# Swaps in a minibinder against a Bet v I/Major latex protein domain

The target is a Bet v I/Major latex protein domain-containing protein from Bacillota.

Target sequence: MINSNNTTLLNVKLNSTEKKITNIEHVNCIMSVSYRIKDDKVMLWFQTSCKEGNNVIFEMECEYKCSIEEYDDEKEKIMNLVSNVSPKVEELVALFTSQMLVDA

Starting binder: MVNIEINLPYATPEQVQIIVLALRSLASEDEDTPIYIKINSKNLGTIEIYDDDEKSAYEDVKKFLAKALGLKSPEEYDKYFEEYFEKLLN

Predicted structure:
Amino acid sequence: MINSNNTTLLNVKLNSTEKKITNIEHVNCIMSVSYRIKDDKVMLWFQTSCKEGNNVIFEMECEYKCSIEEYDDEKEKIMNLVSNVSPKVEELVALFTSQMLVDA
Amino acid sequence: MVNIEINLPYATPEQVQIIVLALRSLASEDEDTPIYIKINSKNLGTIEIYDDDEKSAYEDVKKFLAKALGLKSPEEYDKYFEEYFEKLLN
């Protein structure tokens, strides 16, 4: 049985400042996640803020819809979903970070 | 439909191409899922991509960027970016 559509990206919003990254080793990105259960689906909402020192480089929001077929322990299930989706969000962060370097 | 909005104060045509193609790959494992990408910039204006597959998104990006760069045809666009990437490889 193949079920490839358990996790769906719904939207992304990225807001970049005019600041560019001068030293990639000094960039700190903080990601937070919240969830909501709606119509037997779990909605994951990720917020990422990437700064170099005190300078905000960009902020990103994205939302994923996740299917749940069985549900025993809500907290453990949510943590597993976040662990499965977080790498995808990190790929988006990496993409946008790469585009914010001071040179073209 | 996947809705993607990107606000960049300054964008280069190369950045737009990289972002759009990468987002198509990262946003959906199902190539039939519609994707809407809106890129707002001060220098290139608003770029809107309405595509339901990766091939169409790539061609739409080429068409838009060719117009924005003042290139006359998709063939000039392909030549322009081929030369650009060759410079990067040295």

Every complex here is a computer model, and every outcome is predicted from it rather than measured.

## 1. A27M

Q: Binder Ala27, in a loop, only grazes target Leu9. What does A27M do?

A: The variant scores above the start and becomes the best design so far. The binder shifts, and its Met27 forms a backbone hydrogen bond with target Ile2. That bond needs no particular side chain, so methionine may help by changing how the loop sits.

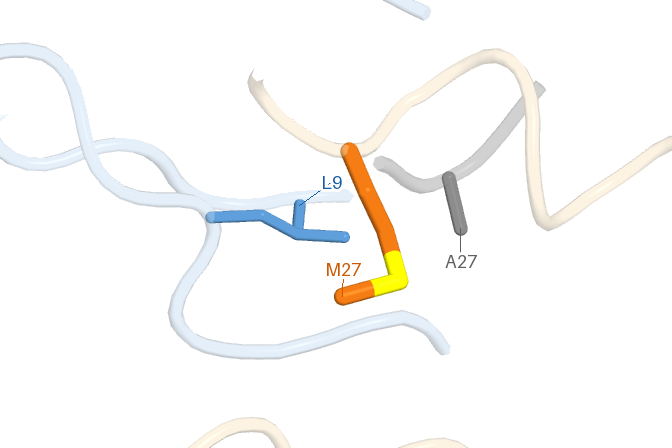
A27M beside target Leu9, with the old side chain gray, the new one orange and the target blue. In every panel, a dashed line is a polar contact in that particular model; only those that persist from model to model count as bonds in the text.

## 2. L26F

Q: In the binder's first helix, Leu26 lies against target Val12, Cys62 and Leu92, and its backbone bonds to target Tyr64. How does L26F fare?

A: It scores below the best design so far. Binder Phe26 meets target Glu91 and Leu92, suggesting that the ring does not fit where leucine sits.

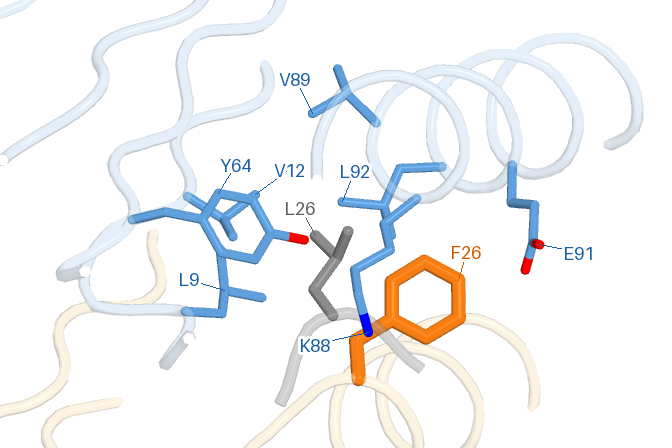
L26F among target residues including Val12, Tyr64, Glu91 and Leu92.

## 3. L23E/E31K

Q: Binder Leu23, in the first helix, contacts target Val12, Leu92 and Phe96, while binder loop residue Glu31 touches target Thr8. What about L23E/E31K?

A: The pair scores below the best design so far. Of these contacts, only the one with target Leu92 survives. A charge among hydrophobic residues is probably costly, though either swap could be responsible.

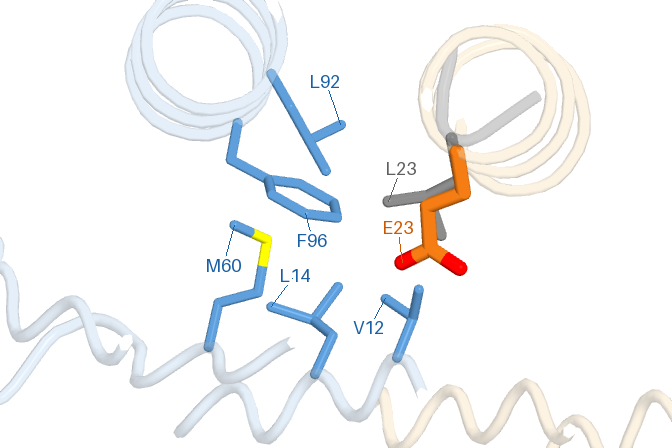
L23E with target Val12, Leu14, Met60, Leu92 and Phe96.

## 4. Y10L/T46S

Q: Binder loop residue Tyr10 rests on target Glu18, and binder Thr46, in the third strand, has no stable target contact. What comes of Y10L/T46S?

A: This variant scores above the best design so far, and both swaps are carried forward with A27M. Binder Leu10 still meets target Glu18, while binder Ser46 stays unengaged. Binder Leu8 and Ile19 gain contacts with target Met100 and Gln99, respectively, which may explain the improvement. Neither swap can be credited alone.

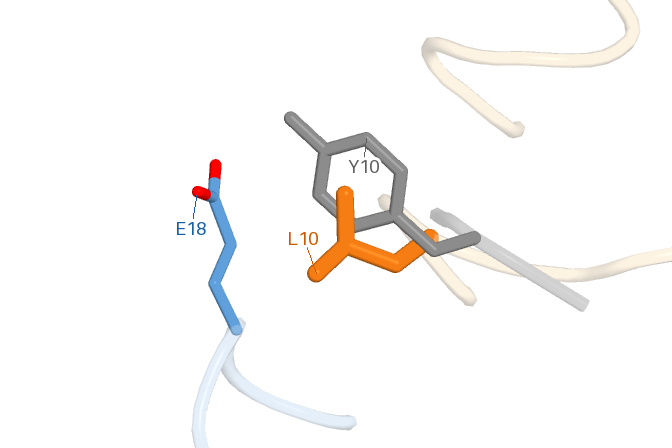
Y10L beside target Glu18.

## 5. V2N

Q: Val2, in the binder's first strand, brushes target Leu10. What does V2N do?

A: It scores about level with the best design so far and is not kept. Binder Asn2 only skims target Leu9 and Leu10, probably too lightly for its polarity to matter.

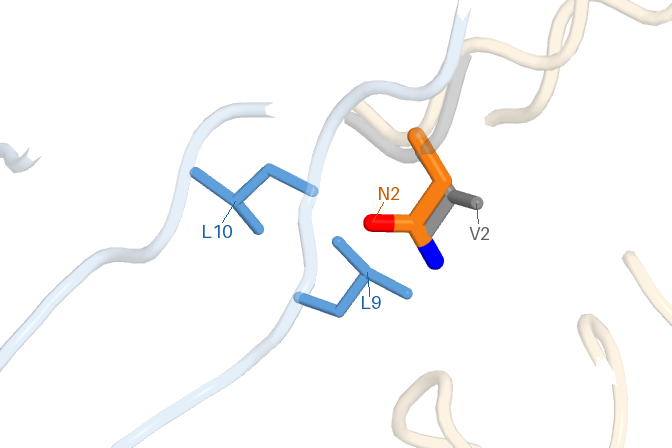
V2N near target Leu9 and Leu10.

## 6. V2I

Q: What if V2I enlarges the same binder valine beside target Leu10?

A: The result is essentially a tie, so valine stays. Binder Ile2 makes the same faint contact, suggesting that this side chain contributes little.

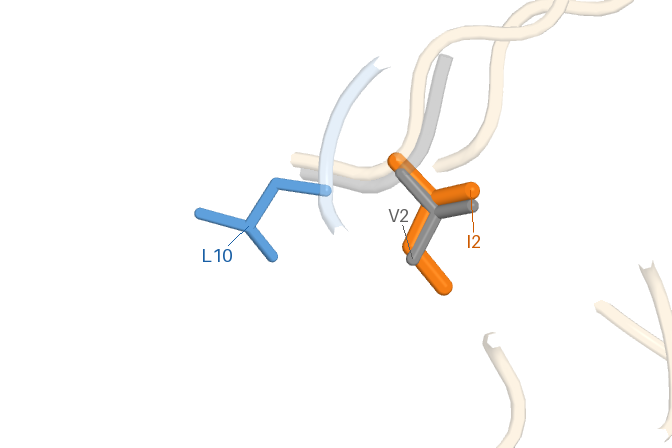
V2I near target Leu10.

## 7. D30S

Q: Binder loop residue Asp30 has no lasting target contact. How does D30S fare?

A: It scores about the same as the best design so far and is set aside. Binder Ser30 grazes target Thr8 and Leu10, apparently to little effect.

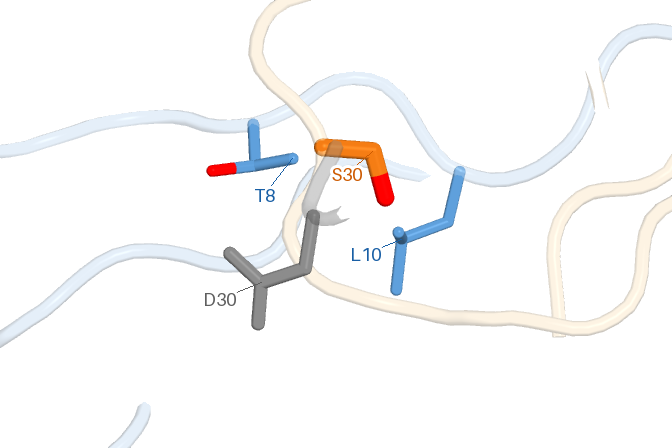
D30S near target Thr8 and Leu10, with the old binder overlaid on the new pose.

## 8. Q15I

Q: Gln15, in the binder's first helix, hydrogen-bonds to the backbone of target Gln99. What happens with Q15I?

A: The variant scores far below the best design so far. Binder Ile15 still touches target Gln99, but its side chain cannot hydrogen-bond. With other contacts unchanged, the lost bond is the likely cause.

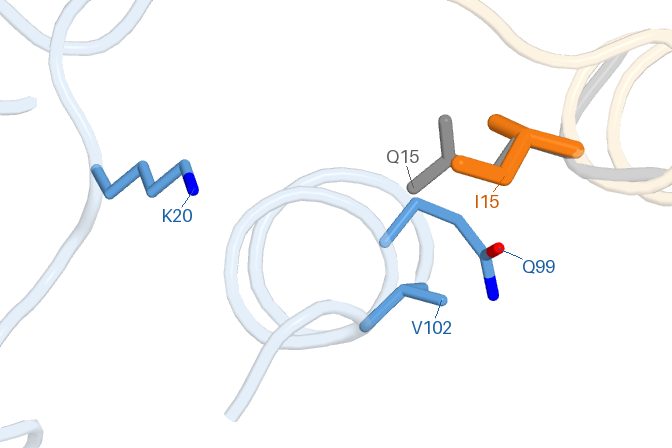
Q15I with target Lys20, Gln99 and Val102.

## 9. M27A

Q: Binder loop residue Met27 now lies across target Leu9, Leu10, Asn11 and Val12. What does M27A do?

A: The reversal scores below the best design so far. Binder Ala27 scarcely reaches target Leu9, so methionine's length probably helps cover this target strand.

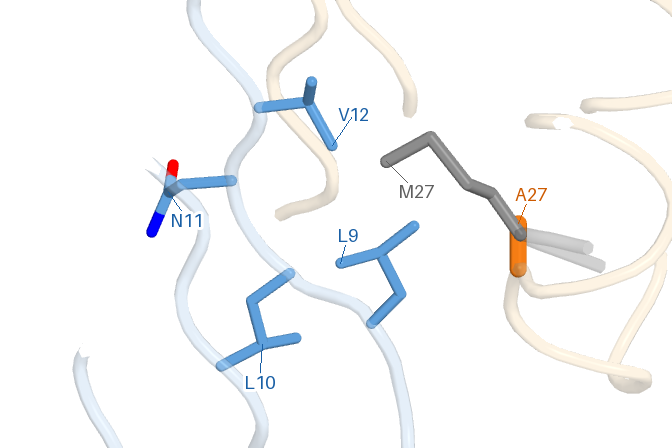
M27A with target Leu9, Leu10, Asn11 and Val12.

## 10. D30S/T33Q

Q: Neither Asp30 nor Thr33, both binder loop residues, steadily contacts the target. What about D30S/T33Q?

A: The pair roughly matches the best design so far and is not kept. Both new residues skim target Leu10, and the serine also skims target Thr8, probably too lightly to matter.

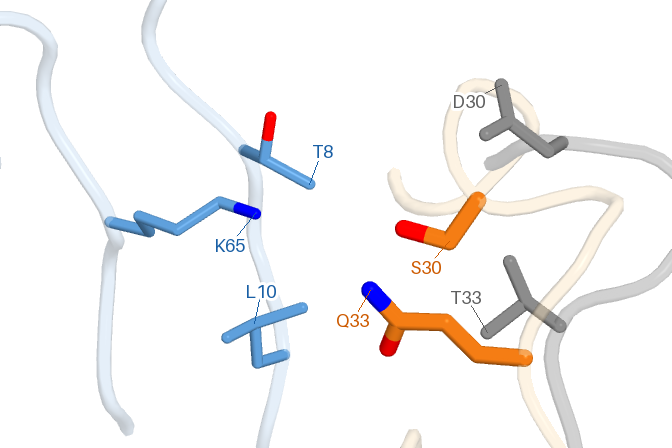
D30S/T33Q near target Thr8, Leu10 and Lys65.

## 11. I6L/F64W

Q: Binder Ile6, in the first strand, grazes target Leu14, while binder Phe64, in the second helix, has no stable target contact. How does I6L/F64W fare?

A: It scores about level, leaving the best design so far unchanged. Binder Leu6 settles against target Leu14, and binder Trp64 stays unengaged. Binder Leu8 loses target Met100, perhaps offsetting the gain.

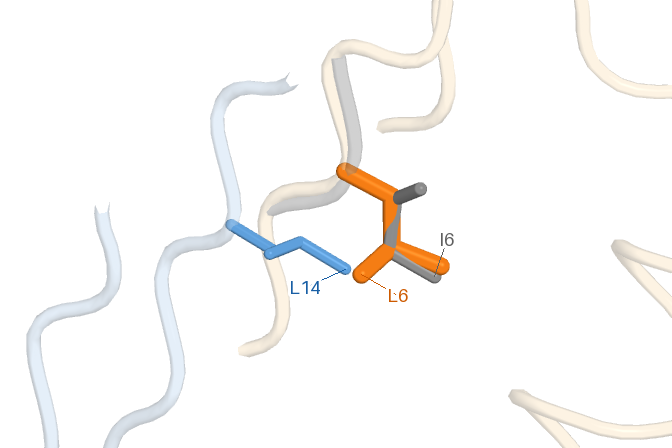
I6L beside target Leu14.

## 12. L8G/L23G

Q: Binder Leu8, in the first strand, contacts target Leu14 and Met100, and binder helix residue Leu23 contacts target Val12. What follows from L8G/L23G?

A: The variant scores far below the best design so far, and the binder cannot be placed reliably. The glycines remove hydrophobic surface and may loosen both strand and helix, though their effects cannot be separated.

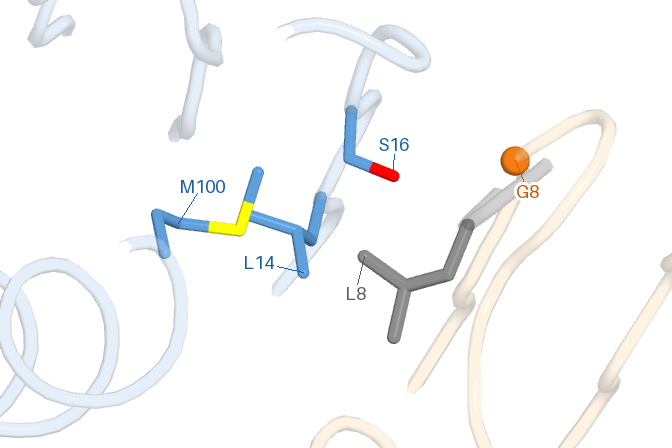
L8G with target Leu14, Ser16 and Met100.

## 13. N7V/M27Y

Q: Binder strand residue Asn7 pairs with the backbone of target Leu14 and Ser16 and hydrogen-bonds to target Asn15. Binder Met27 covers target Leu9 through Val12. What does N7V/M27Y do?

A: It scores far below the best design so far, and the binder shifts. Binder Val7 keeps the backbone pairing but loses the bond to target Asn15, while binder Tyr27 meets target Leu9 and Leu92. The missing bond, the reduced strand coverage or both may be responsible.

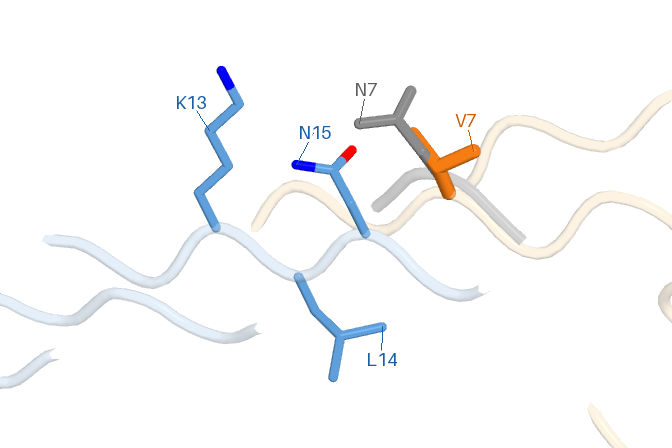
N7V with target Lys13, Leu14 and Asn15.

## 14. E5R

Q: Binder strand residue Glu5 pairs with the backbone of target Val12 and Leu14 and leans on target Lys13. What about E5R?

A: This swap scores far below the best design so far. Binder Arg5 keeps the backbone bonds but loses target Lys13, plausibly because the positive charges repel.

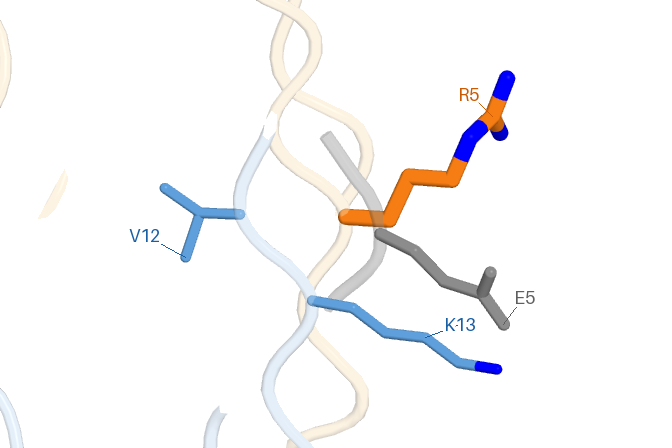
E5R with target Val12 and Lys13.

## 15. L8P

Q: Binder Leu8 ends the first strand against target Leu14 and Met100. How does L8P fare?

A: It scores far below the best design so far. Binder Pro8 gives up both contacts and merely brushes target Ser16. Lost hydrophobic packing is a likely cause, and proline may also strain the strand.

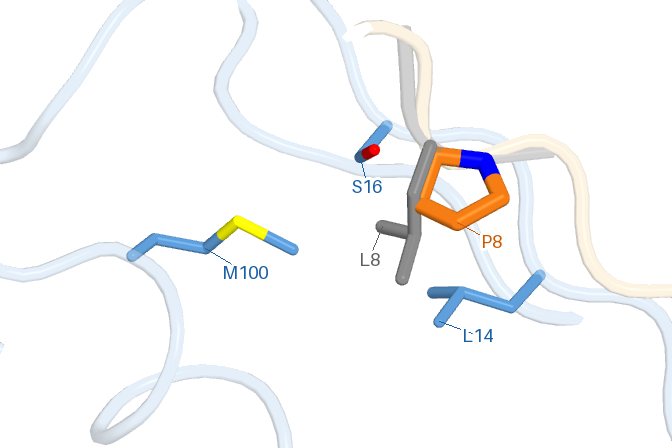
L8P with target Leu14, Ser16 and Met100.

## 16. M1K/L26W

Q: The binder's terminal Met1 grazes target Leu10, and its helix residue Leu26 now only skims target Leu9 and Leu92. What comes of M1K/L26W?

A: The pair scores below the best design so far. Binder Lys1 stays marginal, while binder Trp26 contacts target Leu9, Lys88 and Leu92 and hydrogen-bonds to that lysine. Binder Leu8 loses target Leu14 and Met100, so the bulky ring may disturb packing elsewhere, though it is not tested alone.

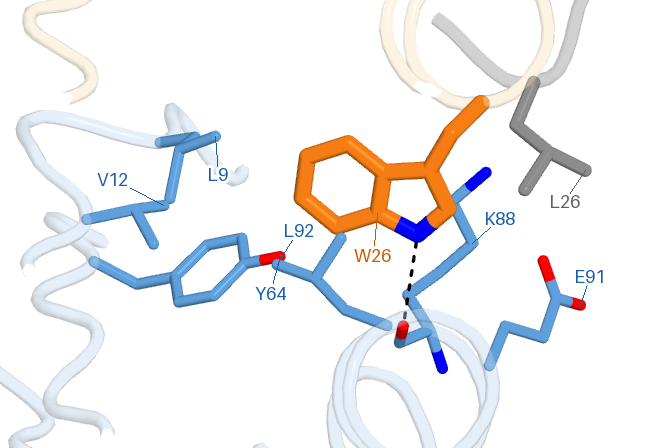
L26W near target residues including Leu9, Lys88 and Leu92, with the old binder overlaid on the new pose.

## 17. A22F/L23Q

Q: In the binder's first helix, Ala22 touches target Leu95 and Leu23 touches target Val12. What does A22F/L23Q do?

A: The variant scores far below the best design so far. The binder shifts, with both new residues meeting target Leu92 and the phenylalanine also meeting target Glu91. Added bulk, added polarity or both may displace the helix.

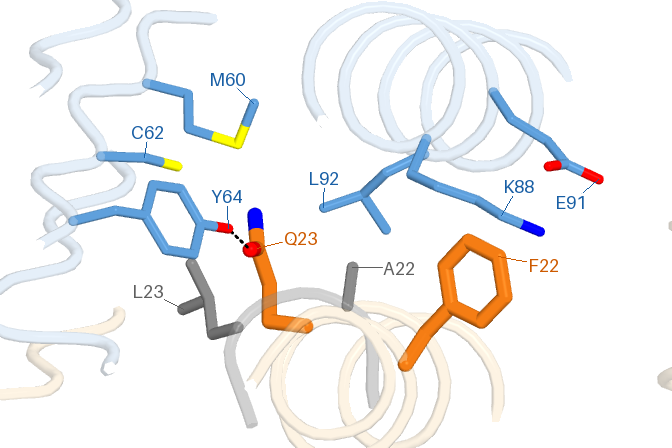
A22F/L23Q near target residues including Glu91 and Leu92, with the old binder overlaid on the new pose.

## 18. N3F/E5K

Q: Besides their backbone pairing, binder strand residues Asn3 and Glu5 touch target Asn11 and Lys13, respectively. What about N3F/E5K?

A: It scores far below the best design so far. The backbone bonds persist, but both side contacts disappear. Charge repulsion would fit, as with E5R, although N3F may also contribute.

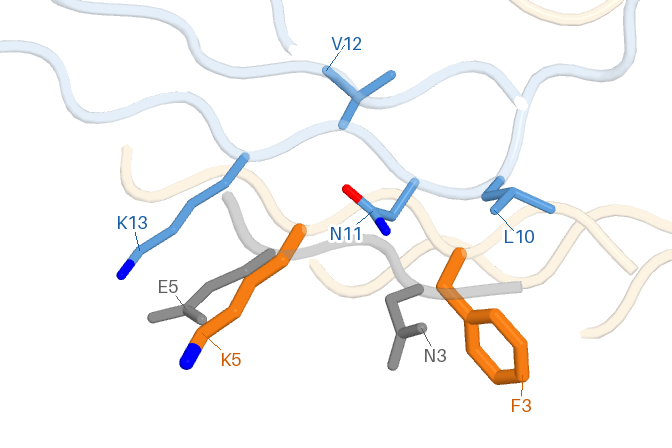
N3F/E5K with target Leu10, Asn11, Val12 and Lys13.

## 19. I6T

Q: Binder strand residue Ile6 lightly touches target Leu14. How does I6T fare?

A: It scores below the best design so far. Binder Thr6 rests against target Leu14, but the pose shifts: binder Glu5 loses target Lys13, binder Asn7 loses its bond to target Asn15, and binder Leu8 loses target Met100. A smaller, polar residue may support the strand less well than isoleucine or leucine.

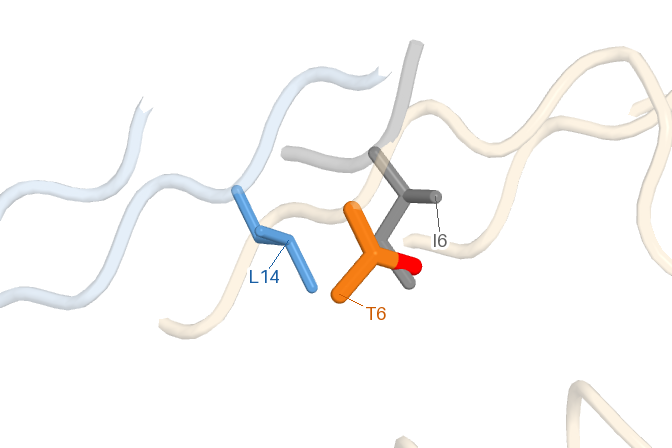
I6T beside target Leu14.

## What this target wants

The best design overall carries Y10L/A27M/T46S and scores far above the start, with a confidently predicted interface.

Final binder: MVNIEINLPLATPEQVQIIVLALRSLMSEDEDTPIYIKINSKNLGSIEIYDDDEKSAYEDVKKFLAKALGLKSPEEYDKYFEEYFEKLLN

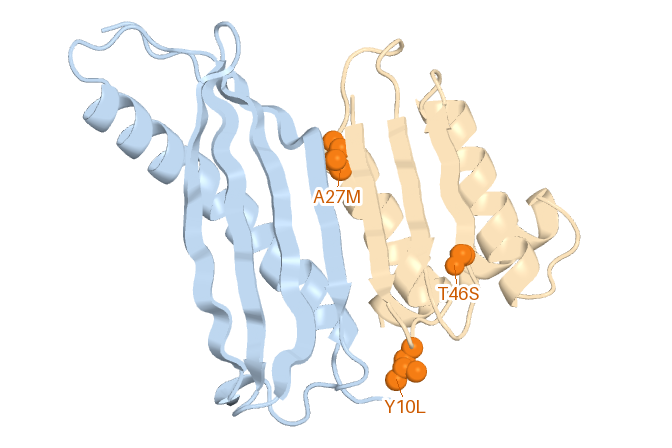
The final complex, with the target pale blue, the binder pale orange and the changed side chains as orange spheres.

The predictions favor a binder strand whose Asn3, Glu5 and Asn7 pair with the target backbone from Leu10 to Ser16. Side chains appear to matter too: glutamate suits the position beside target Lys13, and binder Asn7 can hydrogen-bond to target Asn15. Binder position 6 prefers isoleucine or leucine to threonine, and binder Leu8 supplies hydrophobic contact with target Leu14 and Met100.

In the binder's first helix, they favor Gln15 bonding to the backbone of target Gln99, a small Ala22, and leucines at 23 and 26, although the evidence for 22 and 23 comes only from paired swaps. In the following loop, a long, flexible Met27 covers target Leu9 through Val12.

The swaps tried at binder positions 2, 30 and 33 change little. The predictions argue against positive charge at binder position 5, proline at 8 and losing the hydrogen bond at 15. They probably also disfavor polar residues at 23 and aromatic bulk at 26.